Substitutions in a minibinder against a Streptomyces carrier domain

The binder covers a largely helical surface of a carrier domain-containing protein from Streptomyces, where nonpolar side chains lie among polar and charged ones. The binder itself is a 64-residue minibinder with three helices.

Target sequence: MTVHQEPRSDTERLVAEIWQEVLGIDGVGAHDNFFELGGHSLLATQVANKIDLLTDVQIDLKFFFRNPTVADLARHLLDLLREES

Starting binder: MSKKEKLALEYYKLLEKYYEEFGDEEFVKEMFKDFIENNKNPEEMKEDIKQMKKFLERAARRKR

Here is the predicted structure of the unmutated complex.
């Protein structure tokens, strides 16, 4: 079951926007599962590369595959950004 | 060798590099299966290869 919840943070909004662009859809919520929305590993690579371009932080593809929600990626991204600072 | 077969081989070589950086043979096999099953034409295959190259280049620079 997919539960729609609006992105809650600036990081969640960024990830959701990137997913919407890559997947060609609107209305991506914080707990949506990338693969249930039509994603696959190629599109995950595109997401990771776009995040890297915008934030200078690389998301591991295995992490993404195993934690495939906007909230999970956003939390991980935020943690990595804090380590860089 | 057909165009699609050449592109599949190229992606496989990139996945060997992925394995060297990140390990996890099972995940790498899943990525290759996904490449074959989800790219419908040579243009999509080329884009996938381009994205994986960018990813691997960034990963290598981060470590050295």
């Amino acid at each position: 079951m997919t539960v729609h919840q609006e992105p809650r943070s600036d990081t969640e909004r960024l990830v959701a926007e990137i997913w919407q662009e890559v997947l060609g859809i609107d209305g991506v919520g914080a707990h949506d599962n990338f693969f249930e929305l039509g994603g696959h590993s190629l599109l995950a690579t595109q997401v990771a590369n776009k995040i890297d371009l915008l934030t200078d932080v690389q998301i591991d593809l295995k992490f993404f595959f195993r934690n495939p929600t906007v909230a999970d990626l956003a939390r991980h991204l935020l943690d990595l950004l804090r380590e860089e600072s | 060798m057909s165009k699609k077969e050449k592109l599949a081989l190229e992606y496989y070589k990139l996945l060997e590099k992925y394995y060297e950086e990140f390990g996890d043979e099972e995940f790498v096999k899943e990525m290759f299966k996904d490449f074959i099953e989800n790219n419908k034409n040579p243009e999509e295959m080329k884009e996938d290869i381009k994205q994986m190259k960018k990813f691997l280049e960034r990963a290598a620079r981060r470590k050295r």

All structures here are computed, and each effect on binding comes from a calculated interface score rather than an experiment. Every substitution is in the binder, and each mutant is compared with the parent sequence, the best design up to that point.

1. What happens when Glu30Trp is paired with Arg58Lys? The pair is predicted to be deleterious. Binder Arg58, in helix 3, forms salt bridges with target Asp52 and Asp56 and hydrogen-bonds to the Asp56 backbone. Of these bonds, lysine keeps only the Asp56 salt bridge, while Trp30 in helix 2 merely grazes the target. Either substitution could be responsible.

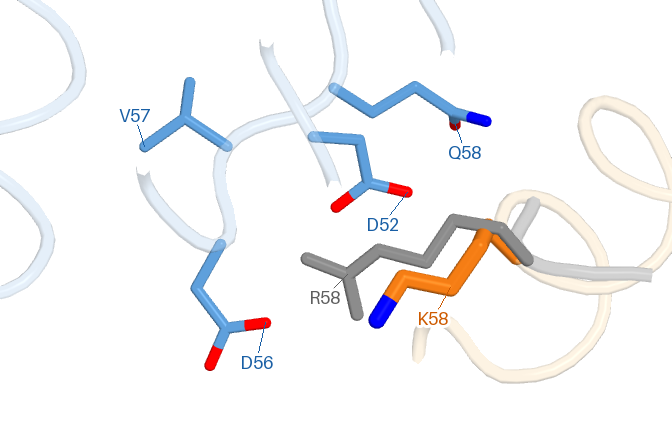
Arg58Lys is shown near target Asp52, Asp56 and Gln58, with the old side chain gray, the new one orange and target residues blue. These views use one predicted model apiece and draw its polar contacts as dashes; a bond that most other predictions lack is treated as absent in the text.

2. How does Gln51Met, in helix 3, fare? It is inferior by the score. Methionine still packs against target Thr45 and Gln46 and adds Leu42, but it cannot reproduce glutamine's side-chain hydrogen bond to target Asn49. That bond appears to be worth more than the extra packing.

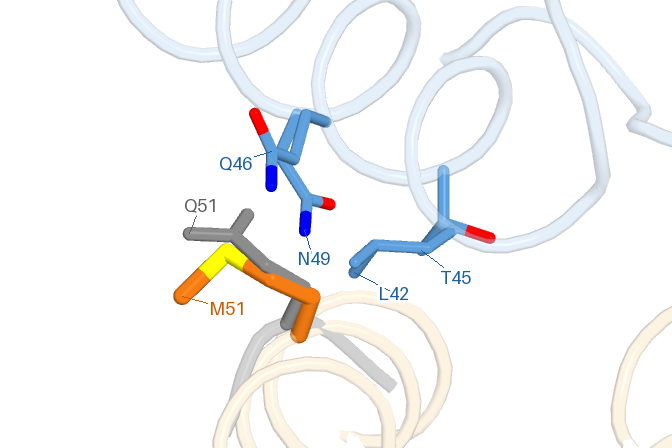
Gln51Met is shown with target Leu42, Thr45, Gln46 and Asn49.

3. What follows from Glu30Ala with Glu47Val? The combination is predicted to be strongly deleterious, and the mutant cannot be placed reliably on the target. The two glutamates only brush target Phe65 and Gln46, respectively, so their contacts do not explain the result.

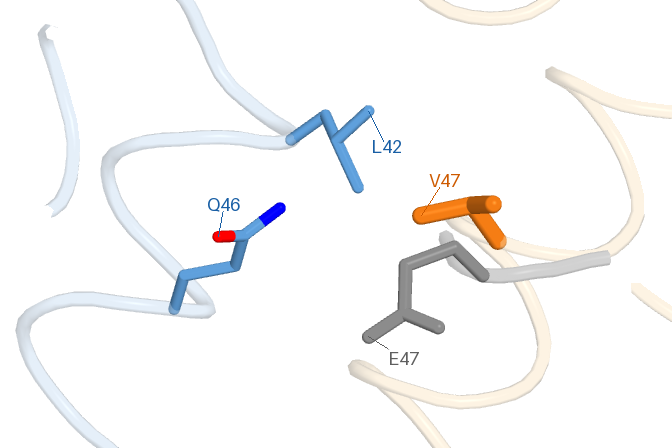
Glu47Val is shown with target Leu42 and Gln46.

4. What is the effect of Asp34Gln in helix 2? This mutant is far inferior by the score. Aspartate hydrogen-bonds to both the backbone and side chain of target Ser41 and rests against His40. Glutamine only packs on Ser41, suggesting that a short carboxylate fits this helix end better than a longer amide.

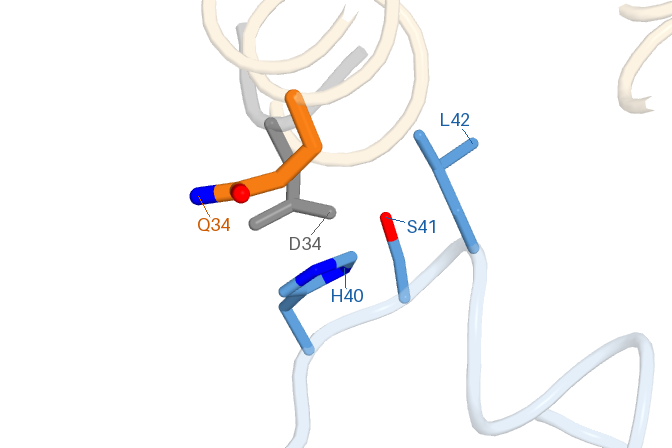
Asp34Gln is shown with target His40, Ser41 and Leu42.

5. How does Arg58Lys do alongside Arg62Ile? The score rates the mutant inferior. Lysine keeps both salt bridges this time but again lacks the hydrogen bond to the backbone of target Asp56. Binder Ile62 packs on target Gln58, which arginine only skimmed. The lost bond may matter, though neither substitution is tested alone.

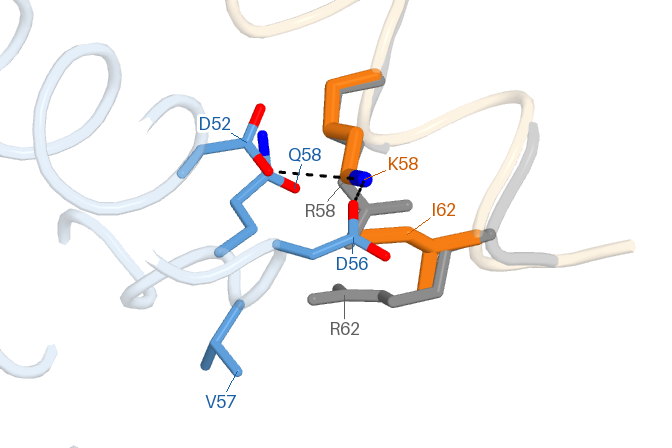
Arg58Lys and Arg62Ile are shown with target Asp52, Asp56 and Gln58.

6. What comes of Gln51Trp with Ala59Met? A strongly deleterious effect is predicted, with no dependable model of the complex. Tryptophan cannot supply glutamine's amide to target Asn49 and may be too bulky. The enlargement of binder Ala59, in slight contact with target Gln58, could also contribute.

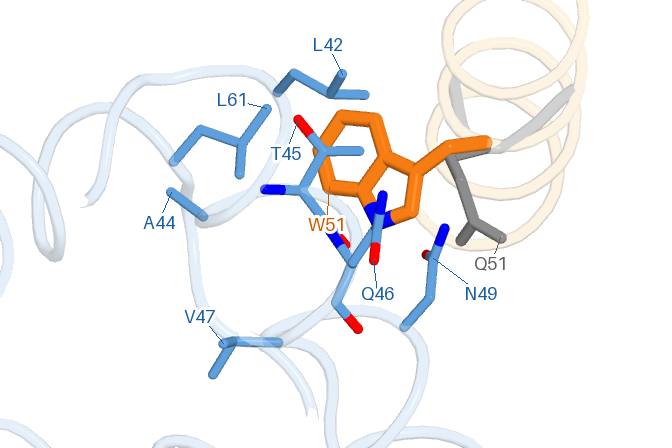
Gln51Trp, overlaid on the parent's pose, is shown with target Leu42, Thr45, Gln46 and Asn49.

7. What about Lys40Pro and Phe55Tyr? Together they are predicted to be neutral. Binder loop position 40 has no stable target contact either way. In helix 3, tyrosine preserves phenylalanine's packing on target Ala48, Gln58 and Leu61 and adds hydrogen bonds to the backbone of Ile59 and Leu61, without net gain.

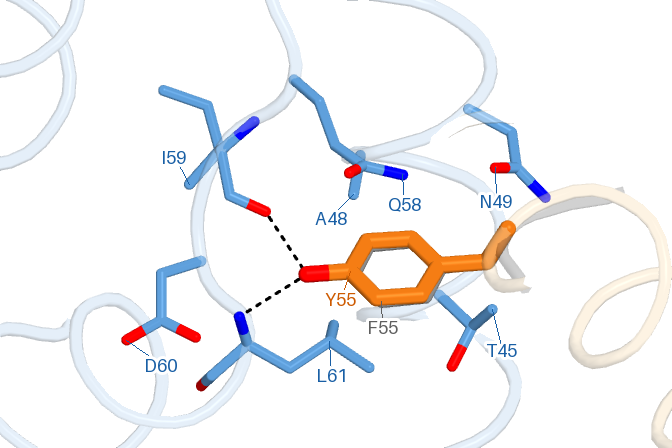
Phe55Tyr is shown with target Ala48, Gln58, Ile59 and Leu61.

8. Does Phe22Met, in helix 1, make a difference? The prediction is neutral. Phenylalanine lightly touches target Gln58 and Asp60, and methionine only Asp60, while binder Met52 gains packing on target Leu61. The ring seems dispensable at this edge.

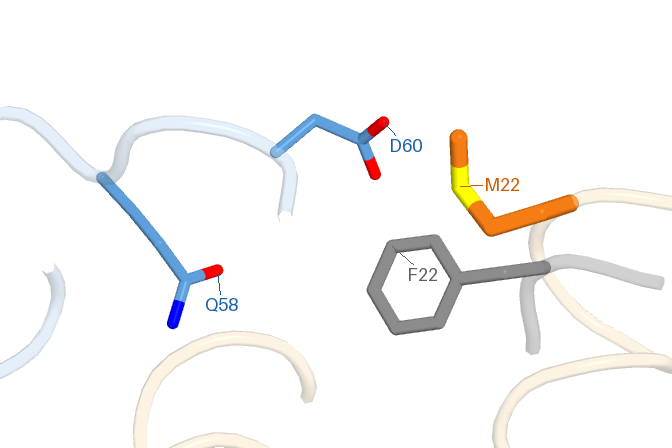
Phe22Met is shown with target Gln58 and Asp60.

9. And Phe22Gly with Asp24Ser? By the score, this mutant is greatly inferior. Binder Asp24, in a loop, forms salt bridges with target Lys62 and Arg66, whereas serine scarcely reaches Lys62. Binder Tyr18 also leaves target Leu61, although Phe35 gains contact with target Leu42. Lost charge pairing is a plausible cause, as is glycine loosening helix 1.

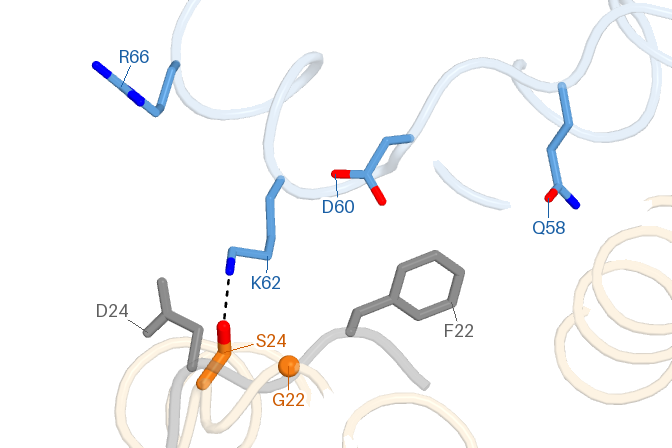
Phe22Gly and Asp24Ser are shown with target Gln58, Asp60, Lys62 and Arg66.

10. What does Asp48Ala do in helix 3? It is predicted to be strongly beneficial, and the mutant becomes the parent sequence. Both side chains pack on target Leu42. Alanine probably avoids the cost of pressing a charge against a nonpolar residue, and it also favors a helix.

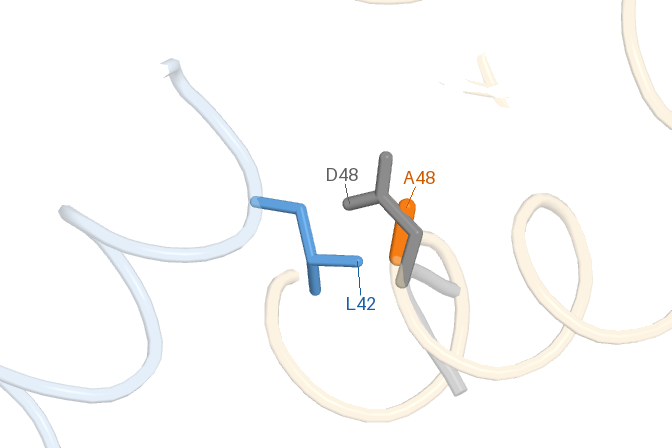
Asp48Ala is shown with target Leu42.

11. How do Met31Leu and Lys54Ile perform? The mutant is superior by the score, and both are carried forward. In helix 2, binder Met31 packs on target Leu61, whereas leucine packs on Phe65. In helix 3, isoleucine takes over lysine's contact with target Asn49. Better nonpolar packing is plausible, but the credit cannot be divided.

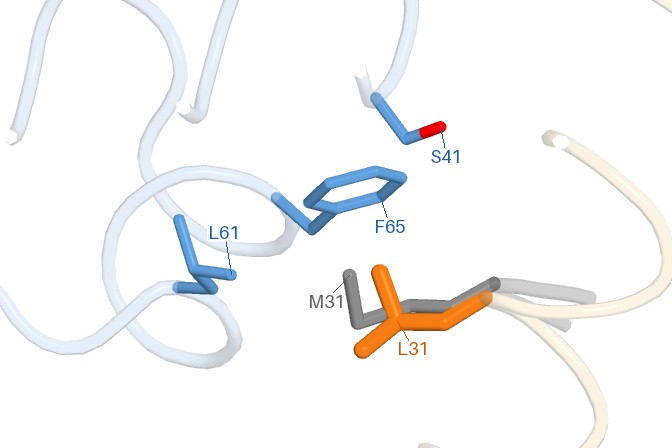
Met31Leu is shown with target Ser41, Leu61 and Phe65.

12. What results from Glu47Leu plus Met52Lys? The predicted effect is severely deleterious. In this parent, binder Glu47 hydrogen-bonds to target Gln46, and leucine retains only the packing on Leu42. Lysine bonds to target Thr45 but puts a charge where methionine lay near Leu61. Hydrogen bonds from binder Tyr18 to target Asp60 and binder Asp34 to target Ser41 also disappear, suggesting a wider disturbance.

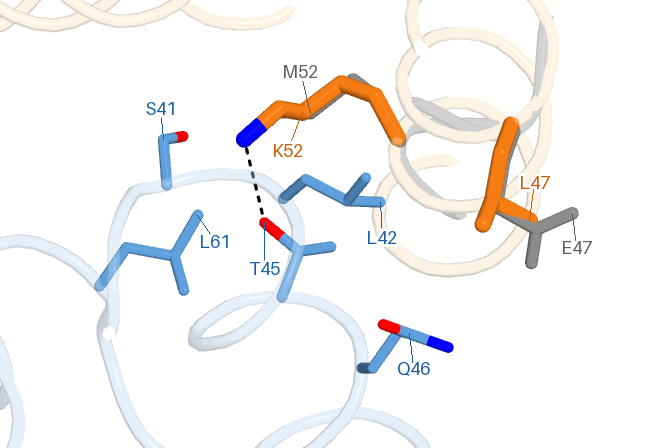
Glu47Leu and Met52Lys are shown with target Leu42, Thr45, Gln46 and Leu61.

13. What does Phe55Tyr do alone? It is predicted to be neutral. Tyrosine again bonds to the backbone of target Ile59 and Leu61, and adds packing on Thr45. However, binder Tyr18 loses its contacts with target Asp60 and Leu61, so gains and losses may cancel.

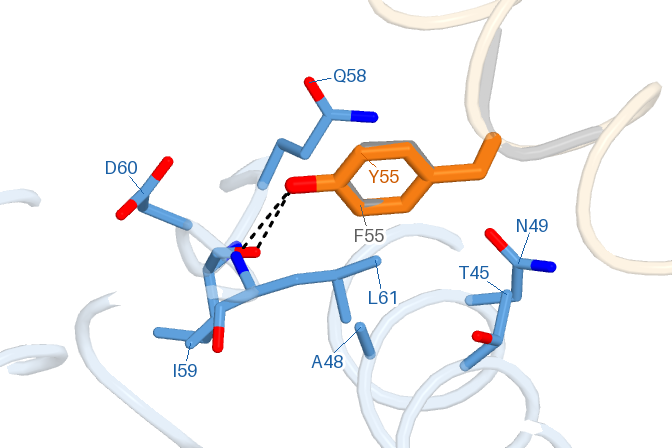
Phe55Tyr is shown with target Thr45, Ala48, Ile59 and Leu61.

14. What if Asp34Leu accompanies Phe55Tyr? The result is inferior by the score. Leucine packs on target Ser41 and Phe65 but, like glutamine earlier, loses both hydrogen bonds to Ser41. Since Phe55Tyr alone is neutral and makes much the same trade here, Asp34Leu is the likely cause.

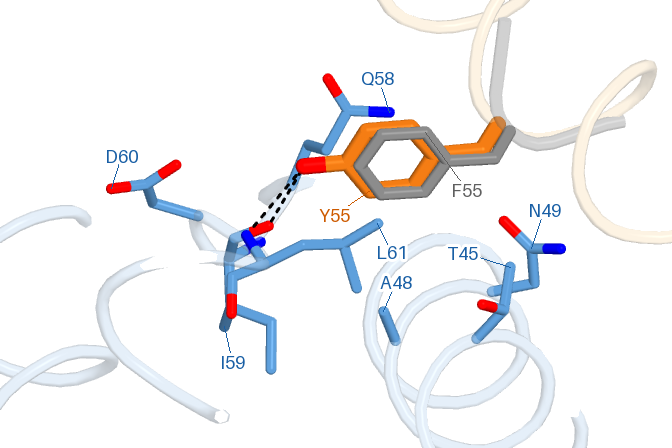
Phe55Tyr is shown with target Ala48, Gln58, Ile59 and Leu61.

15. And if Gln51Tyr accompanies Phe55Tyr? This pairing is predicted to be deleterious. Binder Tyr51 keeps the packing on target Leu42, Thr45 and Gln46 but loses the side-chain bond to Asn49, and binder Glu47 no longer bonds to target Gln46. With Phe55Tyr neutral alone, the evidence points to position 51.

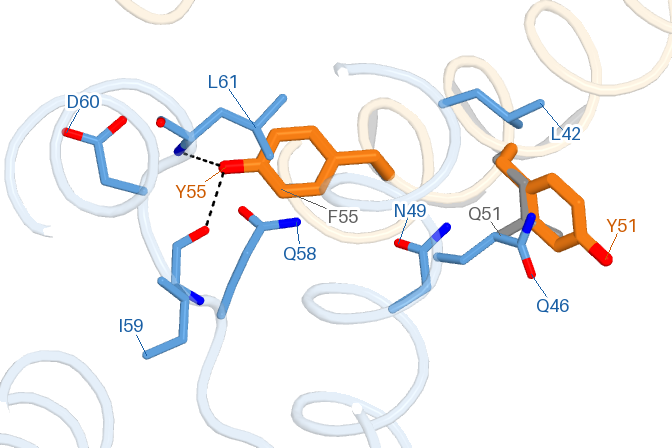
Gln51Tyr and Phe55Tyr are shown with target Leu42, Gln46, Asn49 and Leu61.

16. Where do Glu30Gln and Gln51Ser leave the design? It is inferior by the score. Binder Glu30 forms a salt bridge with target Arg66 in this parent, which uncharged glutamine cannot. The short serine loses the side-chain bond to target Asn49 and the packing on Leu42 and Gln46. Both losses may count.

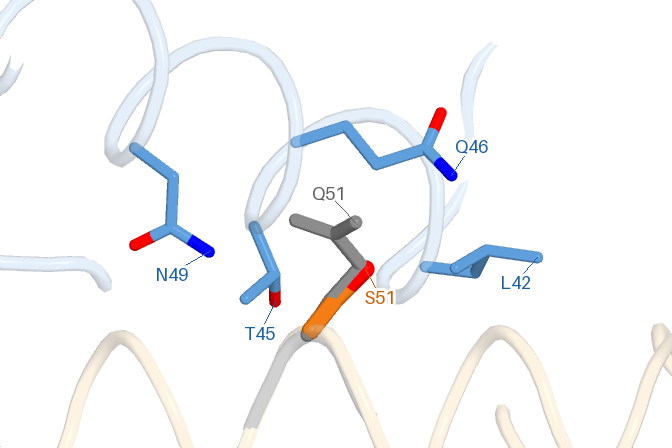
Gln51Ser is shown with target Leu42, Thr45, Gln46 and Asn49.

17. What is the outcome of Asn38Tyr with Ile54Tyr? The two are predicted to be neutral overall. Binder position 38, in helix 2, still packs on target His40, and position 54 on target Asn49. The rings appear to fit but find no new partners.

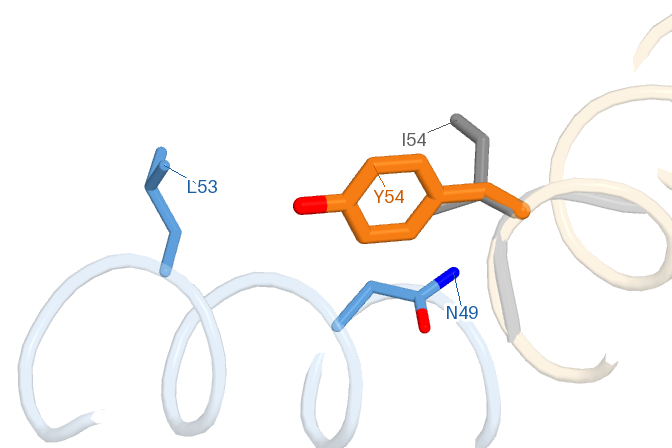
Ile54Tyr is shown with target Asn49 and Leu53.

18. How do the loop substitutions Asn39Val and Arg64Gln fare? They are predicted to be beneficial and are kept. Valine, like asparagine, grazes target His40 and Leu42, and also brushes Ser41. Binder position 64 makes no lasting contact. Binder Asp34 gains packing on target His40 and Phe65, while binder Glu47 loses its bond to target Gln46. These small shifts leave the cause uncertain.

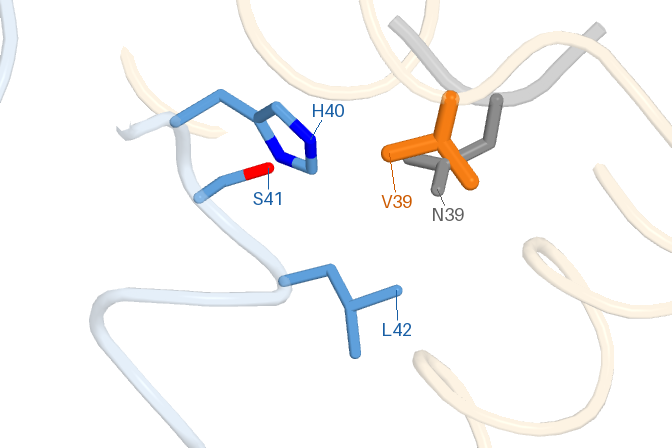
Asn39Val is shown with target His40, Ser41 and Leu42.

The best design carries Met31Leu, Asn39Val, Asp48Ala, Lys54Ile and Arg64Gln. It is far superior to the starting binder by the score, and its interface is predicted with confidence.

Final binder: MSKKEKLALEYYKLLEKYYEEFGDEEFVKELFKDFIENVKNPEEMKEAIKQMKIFLERAARRKQ

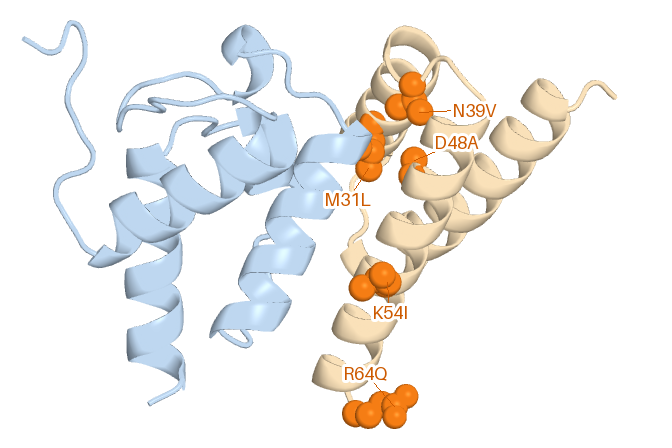
The final complex is shown with the target pale blue, the binder pale orange and the substituted side chains as orange spheres.

The predictions favor nonpolar side chains over this target's nonpolar patches. Alanine at binder position 48 suits target Leu42, binder Phe27 and Leu31 cover target Phe65, and binder Tyr18, Phe27 and Phe55 meet target Leu61. Phenylalanine and tyrosine serve about equally at position 55.

Around this packing, the predictions favor specific polar partners: binder Asp34 for target Ser41, and binder Gln51 for target Asn49. They also support complementary charges, though only through paired substitutions. In the final model, binder Asp24 and Glu30 pair with target Lys62 and Arg66, while binder Arg58 pairs with target Asp52, and binder Arg62 with both Asp52 and Asp56.

The predictions argue against aspartate at binder position 48, against trading the hydrogen bonds at positions 34 and 51 for packing, and, less certainly, against lysine at 52 or 58.